Interviewer: The target is an EfeO-type cupredoxin-like domain-containing protein from a Chloroflexota bacterium: MARRWTIRIAACLALFTLTACADGAQPERTPRPNEVQIFEPAGQPDRWTYTPNTLSVAAGTTVTFVNHGKEFHTVTSDDPGRLFDISLDTNKTATFTFAKVGMFAYHCGVHAQMTGVIRVCDGACG

The starting nanobody, numbered sequentially, is: QVQLVESGGGLVQAGDSLRLACAASGITDSIYFIGWFRQAPGKEREYIARIYTRGGDTYYADSVKGRYTISRDNAKNTAYLQMNSLKPEDTANYYCAALVRGSGSSGESGFKYWGQGTQVTVSS

Predicted complex (target, then binder):
């Protein structure tokens, strides 16, 4: 069952003394497909990571990496051949297309404890 | 380990141009950024520019944006800072620094290797 985000709606009442607004069109939050984000909880650098930590996609999928954080990061392949080494500065987005089936571990070159995996499936991931 | 050597500083007049060089040696494939910093007498050190060594992405502080250009020559493991339209307030000791793999921070504290500095003096 797909999980959709429920956006809590602040109703904008007609009463002149209230500042509440109906932002009512914000539906349940929908997870963004094929997207990995930087997770930088403030004051807790030992918990910094990629979210989701493992992302599964079909072969040929373009994955989007997004950094809304405050530090520079990379998406650096753990493969000996360095299949990708992508800069991901603050407020930047970058993409990579995973053409080959397999497990592609990666890390941040600056913050070596930050790790993630792209699982590339033959057809739909089951 | 990485070593950095700056060159190209000197005394110039306001409005002049100057090019600084930062030659890197040692384990240079570990370098993610070469950055330039400057420190005027009595002032705190200012982070003014950086270049990503694997993609050419750059950053400039507002104080130098539009006047300074950072570039690199991969074959020589050297970064350059082209400084145009120099002003007396650009007078400072200029340092290059390297941020390497595993530094743990992308901020100023992540720059672990430093040159000894080169003086730039801009007279009016």
């Amino acid at each position: 069952m797909a999980r959709r985000w429920t956006i809590r709606i602040a109703a904008c009442l007609a009463l002149f003394t209230l500042t509440a607004c109906a932002d009512g069109a914000q539906p349940e939050r929908t997870p963004r497909p094929n997207e990995v984000q930087i997770f930088e909880p403030a004051g807790q650098p030992d918990r910094w990571t990629y979210t989701p930590n493992t992302l599964s996609v079909a072969a040929g999928t373009t994955v989007t990496f997004v950094n809304h954080g405050k530090e520079f990061h990379t998406v650096t392949s753990d493969d000996p051949g360095r299949l990708f080494d992508i800069s991901l500065d603050t407020n930047k987005t970058a993409t990579f297309t995973f053409a080959k089936v397999g497990m592609f571990a990666y890390h941040c070159g600056v913050h070596a404890q930050m790790t993630g995996v792209i699982r590339v499936c033959d057809g739909a991931c089951g | 380990q990485v070593q950095l050597v700056e060159s190209g500083g000197g005394l110039v007049q306001a409005g002049d141009s100057l090019r600084l060089a930062c030659a890197a040696s040692g384990i240079t494939d570990s370098i993610y950024f070469i950055g330039w910093f400057r420190q005027a007498p009595g002032k705190e050190r200012e982070y003014i520019a950086r270049i990503y060594t694997r993609g050419g992405d750059t950053y400039y502080a507002d104080s130098v944006k539009g006047r300074y250009t950072i570039s690199r020559d991969n074959a020589k493991n050297t970064a350059y800072l082209q400084m145009n339209s120099l002003k007396p307030e650009d007078t400072a000791n200029y340092y290059c620094a390297a941020l390497v793999r595993g530094s743990g921070s992308s901020g100023e504290s992540g720059f672990k290797y430093w040159g000894q500095g080169t003086q730039v003096t801009v007279s009016s």

Designer: Every structure and binding outcome here is predicted by computation, not measured.

Interviewer: The first mutant changes the binder's Arg50 to Tyr and Ser106 to Lys. What do the old residues touch?

Designer: Arg50, in CDR2, forms a salt bridge with target Asp89. Ser106, in CDR3, hydrogen-bonds to target Glu71 and the Phe72 backbone. The mutant comes out far behind in the prediction, with no reliable placement. The lost charge pair or the long lysine could be responsible.

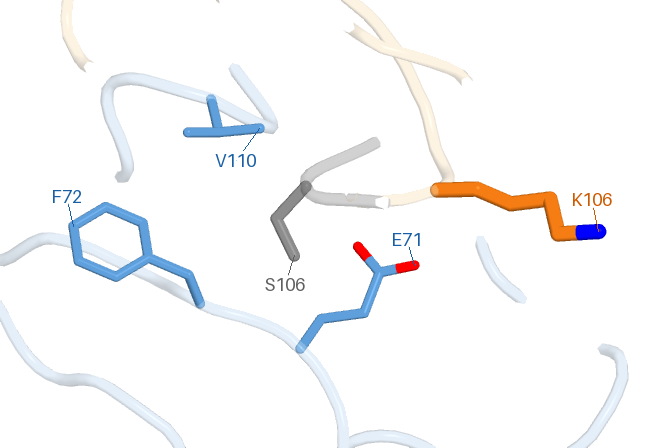
Ser106 to Lys, overlaid on the earlier pose, with the old side chain gray, the new orange, and target Glu71, Phe72 and Val110 blue. Only one of the repeated predictions is pictured each time, with dashes for its possible hydrogen bonds; the text follows the consensus of the predictions, so the two can differ.

Interviewer: What about Ser105 to Ile?

Designer: This CDR3 serine grazes target Glu71, Val110 and His111. The edit is expected to hurt badly, and no convincing complex emerges. Perhaps a branched, nonpolar side chain crowds the loop.

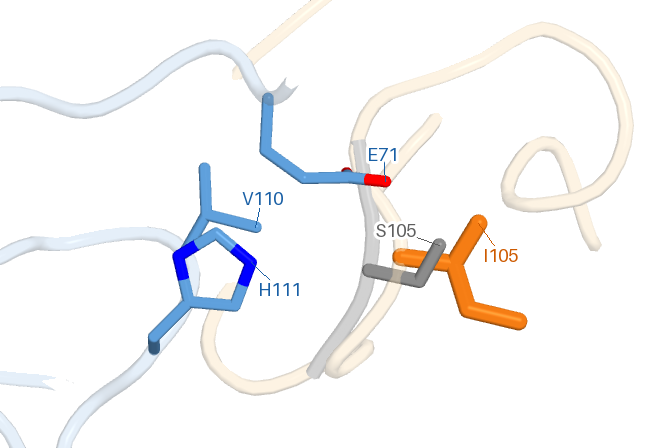
Ser105 to Ile near target Glu71, Val110 and His111.

Interviewer: And Gly104 to Ala, next door?

Designer: Gly104 makes a backbone-to-backbone hydrogen bond with target Val110. Alanine is less likely to bind, by the model, and its pose is uncertain. The loop may need a shape that glycine adopts more easily.

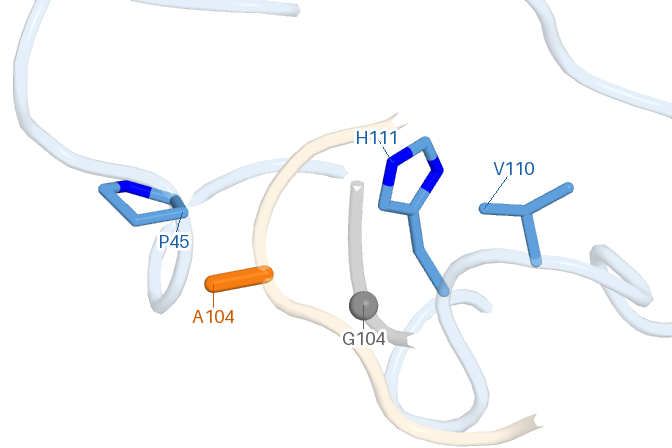
Gly104 to Ala near target Pro45, Val110 and His111.

Interviewer: In CDR2, how does Tyr52 to Asn fare?

Designer: Tyr52 rests against target Phe72 and Ser87. The mutant is predicted to bind much more tightly and becomes the baseline. Asn52 hydrogen-bonds to target Asp89, which binder Asp57 now approaches too. Binder Tyr32 gains contact with Phe72, and binder Arg101 pairs with target Asp85. A small amide probably suits this polar patch and lets its neighbors settle.

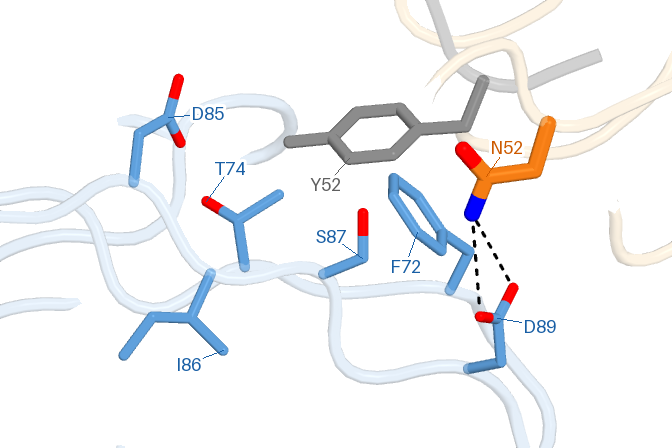
Tyr52 to Asn among target Phe72, Asp85, Ser87 and Asp89.

Interviewer: Suppose Asp57 to Ala comes with Ser106 to Val.

Designer: Asp57 lies against target Asp89, despite their like charges, and Ser106 bonds to Glu71 and Phe72. The pair is computed to be strongly unfavorable. Ala57 hardly reaches Asp89, while Val106 leans on Phe72 and Val110 without hydrogen bonds. Losing those may outweigh any relief from repulsion and binder Tyr32's new bonds to target Thr76 and Asp85.

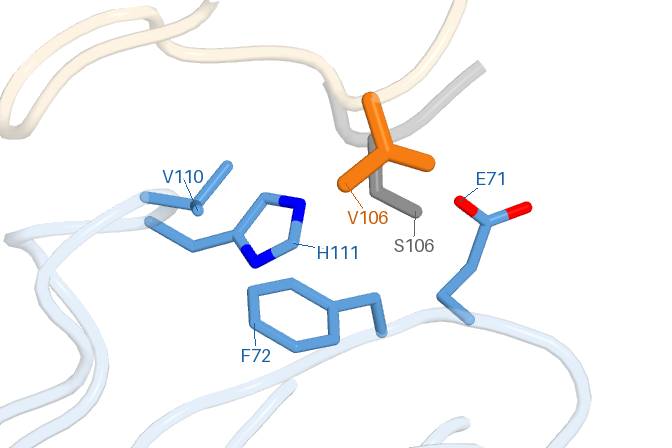
Ser106 to Val beside target Glu71, Phe72 and Val110.

Interviewer: What about Phe33 to Tyr with Gly55 to Asn?

Designer: Phe33, in CDR1, sits against target Phe72, and Gly55, in CDR2, has no lasting contact. This mutant comes out ahead in the prediction, so both edits join the baseline. Tyr33 keeps the ring contact, both new residues hydrogen-bond to Asp89, and binder Asp57 gains a salt bridge with target Lys92. Donors around the carboxylate plausibly help, though neither edit can be credited alone.

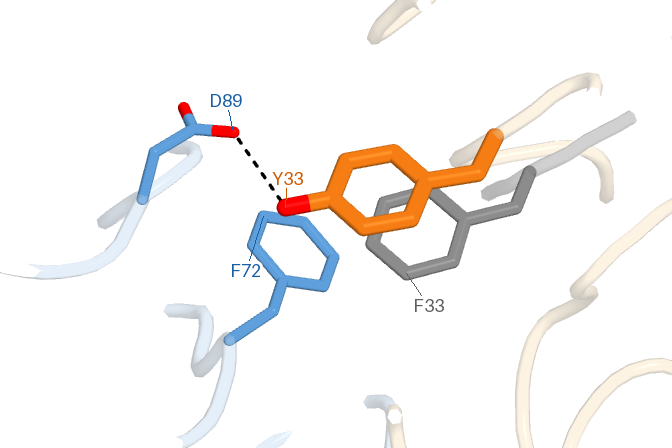
Phe33 to Tyr beside target Phe72 and Asp89.

Interviewer: How about Gly104 to Thr?

Designer: The glycine still bonds to target Val110 through its backbone. Threonine is predicted to bind far more weakly. That bond survives, but binder Asn52 and Asn55 lose Asp89, which pairs with binder Arg50 instead. As with alanine, a side chain may strain the loop, here with effects reaching CDR2.

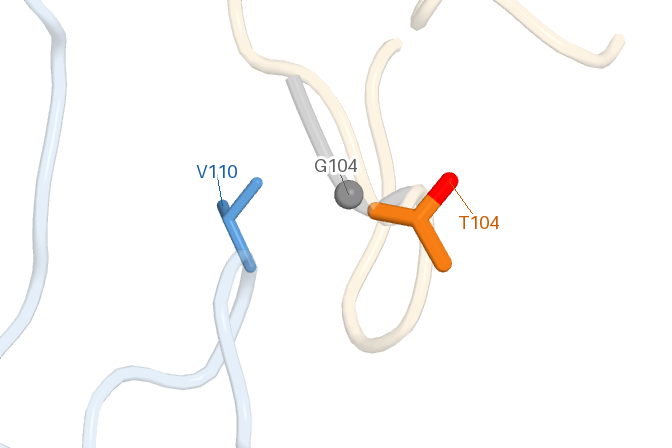
Gly104 to Thr beside target Val110.

Interviewer: And Arg54 to Gly together with Gly104 to Ala?

Designer: Arg54, in CDR2, forms a salt bridge with target Asp85, and Gly104 holds Val110. The mutant is much less likely to bind, by the model, and has no dependable pose. Ala104 is already unfavorable alone in the starting design, so the arginine's share is unclear.

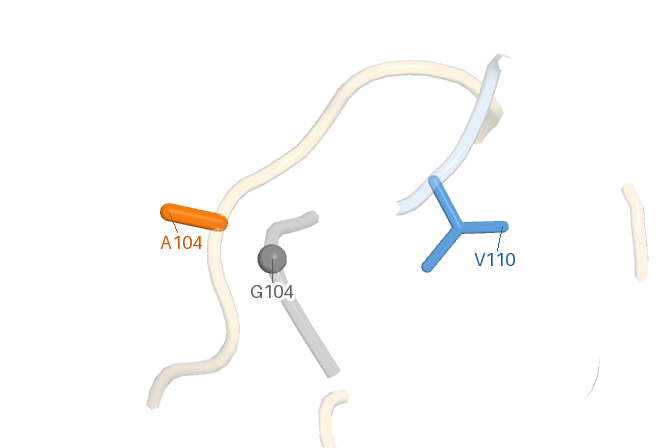
Gly104 to Ala near target Val110, overlaid on the earlier pose.

Interviewer: What does Thr53 to Val do?

Designer: Thr53, in CDR2, makes no regular contact with the target. The prediction is essentially unchanged, and the baseline keeps threonine. Valine is similar in shape and also stays clear of the target, so the hydroxyl seems to matter little.

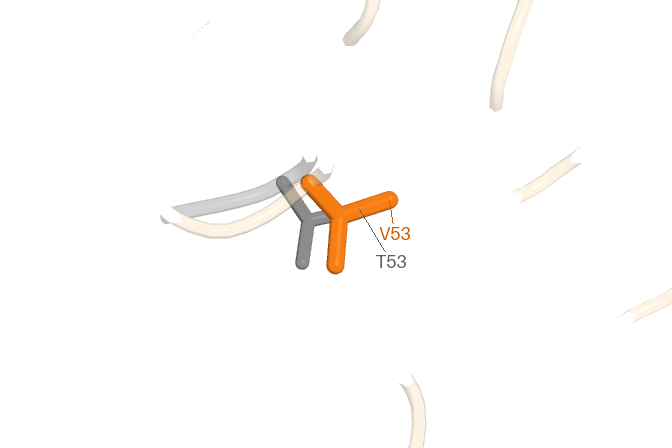
Thr53 to Val, with no target residue close enough to draw.

Interviewer: Back in CDR3, what about Ser103 to Asn?

Designer: Ser103 only brushes target Val110. The edit is computed to be highly unfavorable, leaving the binder without a trustworthy position. So light a contact doesn't explain that, though a larger residue might disturb the flanking glycines.

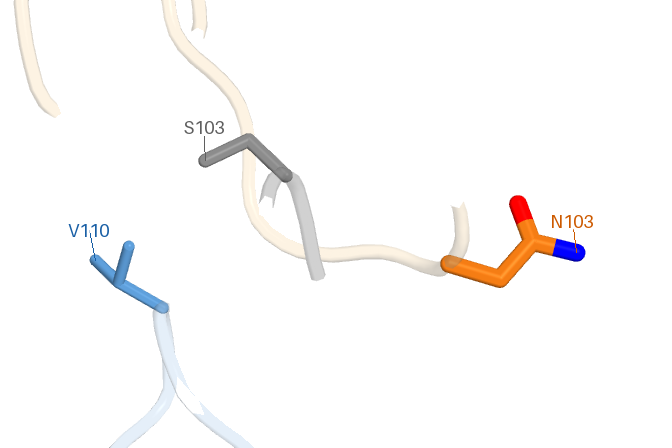
Ser103 to Asn near target Val110, overlaid on the earlier pose.

Interviewer: Take Arg101 to His with Ser106 to Thr.

Designer: Arg101 touches target Gly109 and lies near the similarly charged target Arg82, while Ser106 bonds to Glu71 and Phe72. Together the edits are expected to hurt greatly. His101 keeps Gly109 and hydrogen-bonds to target His107. Thr106 bonds to Glu71 but loses Phe72, and binder Asn52 loses a bond to target Ser87. Branching at 106 may fit poorly, but histidine could also contribute.

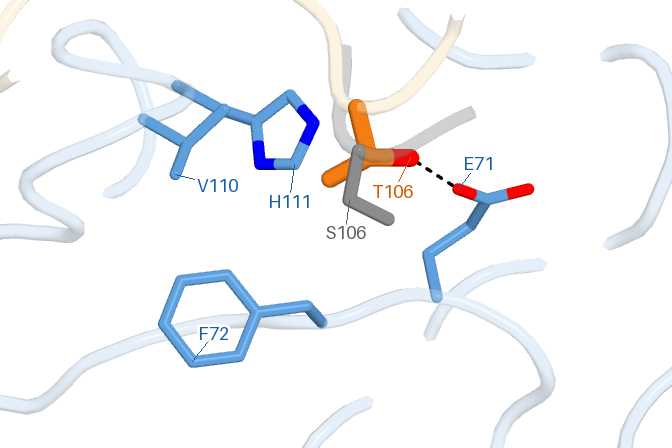
Ser106 to Thr beside target Glu71 and Phe72.

Interviewer: What happens with Asn52 to Leu and Asp57 to Gly?

Designer: Asn52 hydrogen-bonds to target Ser87 and Asp89, and Asp57 pairs with Lys92. The mutant falls far behind in the prediction. Leu52 presses against Phe72 and Asp89, Gly57 loses touch, and binder Tyr33 and Asn55 also lose their bonds to Asp89. Covering a carboxylate while removing its polar partners is probably costly.

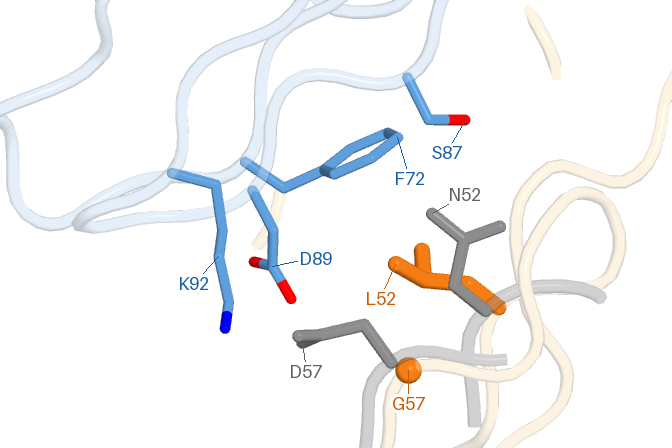
Asn52 to Leu and Asp57 to Gly near target Phe72, Ser87, Asp89 and Lys92.

Interviewer: And Gly107 to Leu?

Designer: This CDR3 glycine just skims target Glu71. Predicted binding is much weaker. Leucine reaches Phe72, but binder Asn52 and Asn55 give up Asp89 as Arg50 takes it, echoing Thr104. Added bulk seems to unsettle the CDR2 network.

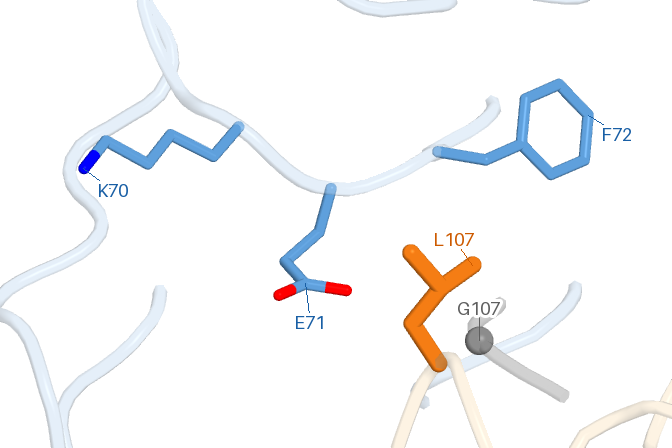
Gly107 to Leu near target Lys70, Glu71 and Phe72.

Interviewer: What about Tyr33 to Phe with Ser103 to Ile?

Designer: Tyr33 contacts target Phe72 and bonds to Asp89, and Ser103 lightly touches Val110. The model makes this mutant far less likely to bind. The pose shifts: Phe33 keeps only Phe72, Ile103 meets target Pro45 and Asp46, and binder Tyr32 leaves Phe72 and Thr74. Earlier baselines tolerate Phe33, so I suspect isoleucine, though it isn't isolated.

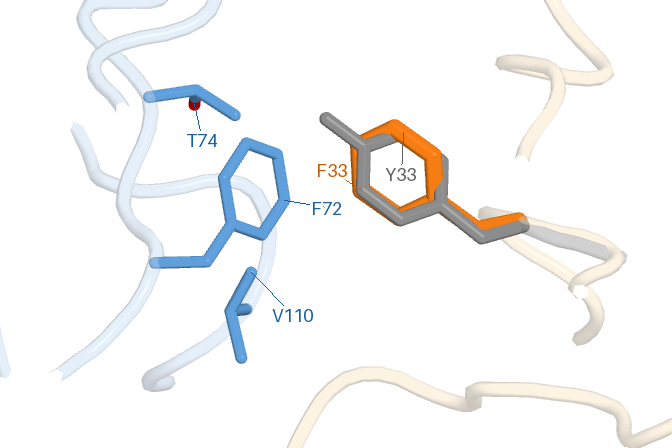
Tyr33 to Phe near target Phe72, Thr74 and Val110, with the old binder overlaid on the new pose.

Interviewer: How do Arg54 to Lys and Gly102 to Arg fare?

Designer: Arg54 pairs with target Asp85, and Gly102, in CDR3, bonds backbone to backbone with target Gly109. The combination is computed to be very unfavorable, with no credible docking. Lysine keeps the charge, so crowding at 102 seems the likelier cause, but either edit could matter.

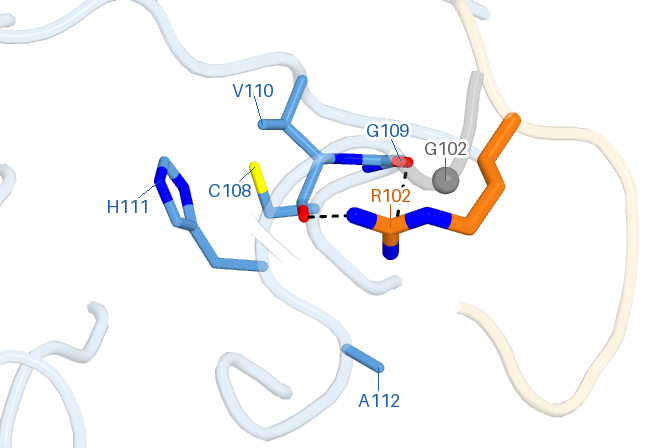
Gly102 to Arg near target Gly109, Val110 and His111.

Interviewer: And Asn55 to Gln with Gly104 to Gln?

Designer: Asn55 bonds to target Asp89, and Gly104 to Val110. The prediction puts this mutant far behind. The longer Gln55 trades Asp89 for the Ser87 backbone, while Gln104 retains the Val110 bond. Both the trade and another side chain at 104 could be costly.

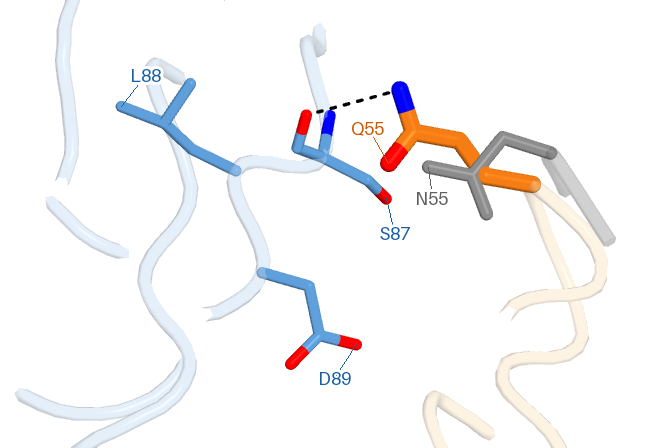
Asn55 to Gln beside target Ser87, Leu88 and Asp89.

Interviewer: In CDR1, what about Tyr32 to Ile?

Designer: Tyr32 nestles among target Phe72, Thr74, Gly109 and Val110, and hydrogen-bonds to Asp85. The edit is expected to hurt severely, and the pose becomes uncertain. Isoleucine lacks the broad ring and hydroxyl that probably let tyrosine span this surface.

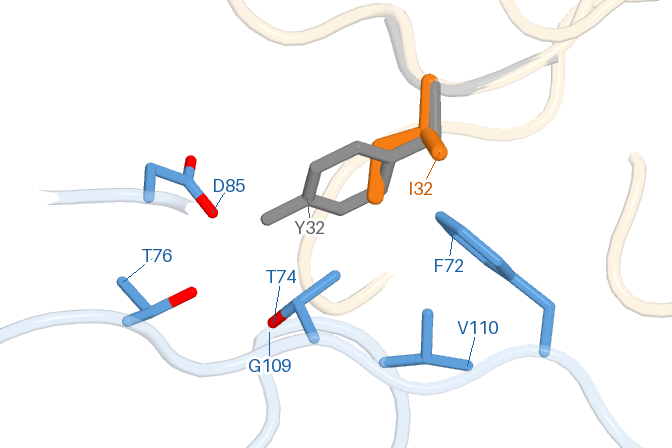
Tyr32 to Ile, overlaid on the earlier pose, among target Phe72, Thr74, Asp85, Gly109 and Val110.

Interviewer: What about Ser106 to Gly with Phe111 to Tyr?

Designer: Ser106 bonds to target Glu71 and Phe72, while binder Phe111, in CDR3, has no persistent contact. The mutant is predicted to bind more tightly and becomes the baseline. Gly106 hydrogen-bonds to both target residues through its backbone, and Tyr111 stays off the target. Glycine may let the loop seat more easily, but an indirect effect of tyrosine is also possible.

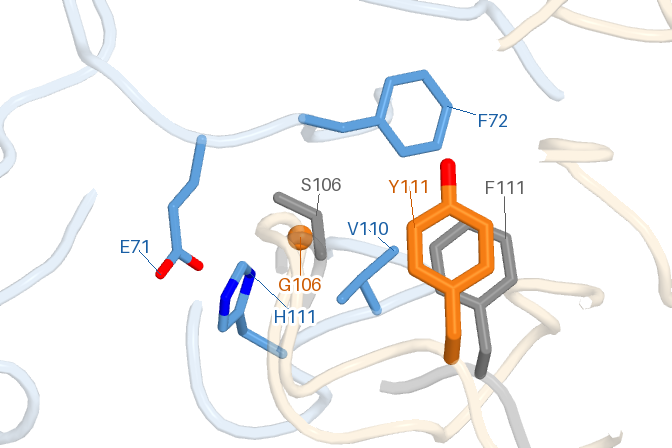
Ser106 to Gly and Phe111 to Tyr, with target Glu71, Phe72, Val110 and His111.

Interviewer: Which design is best overall?

Designer: That one, which comes out far ahead of the start, with a confidently predicted interface. It carries Phe33 to Tyr, Tyr52 to Asn, Gly55 to Asn, Ser106 to Gly and Phe111 to Tyr: QVQLVESGGGLVQAGDSLRLACAASGITDSIYYIGWFRQAPGKEREYIARINTRNGDTYYADSVKGRYTISRDNAKNTAYLQMNSLKPEDTANYYCAALVRGSGSGGESGYKYWGQGTQVTVSS

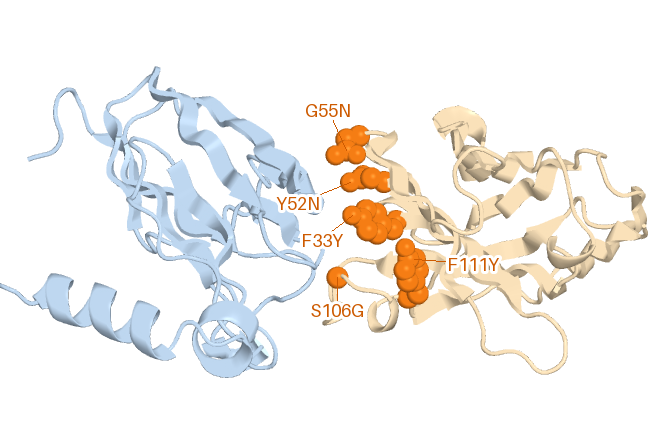
The final complex, with the target pale blue, the binder pale orange and side chains that differ from the start as orange spheres.

Interviewer: So what does this target want from a binder?

Designer: The predictions favor tyrosines at binder positions 32 and 33 against target Phe72. They favor neutral hydrogen-bond donors around target Asp89, from Tyr33, Asn52 and Asn55. Beside those, binder Arg54 pairs with target Asp85 and binder Asp57 with target Lys92, although neither is changed on its own.

In CDR3 they favor a slim loop that binds through its backbone, with glycines at 102, 104 and 106 meeting target Gly109, Val110, Glu71 and Phe72. Avoid larger side chains from 102 through 107, even where the contact looks slight, since every mutant that enlarges one falls behind in the prediction. Also avoid giving up the ring at 32, or exchanging the polar partners of Asp89 for nonpolar bulk.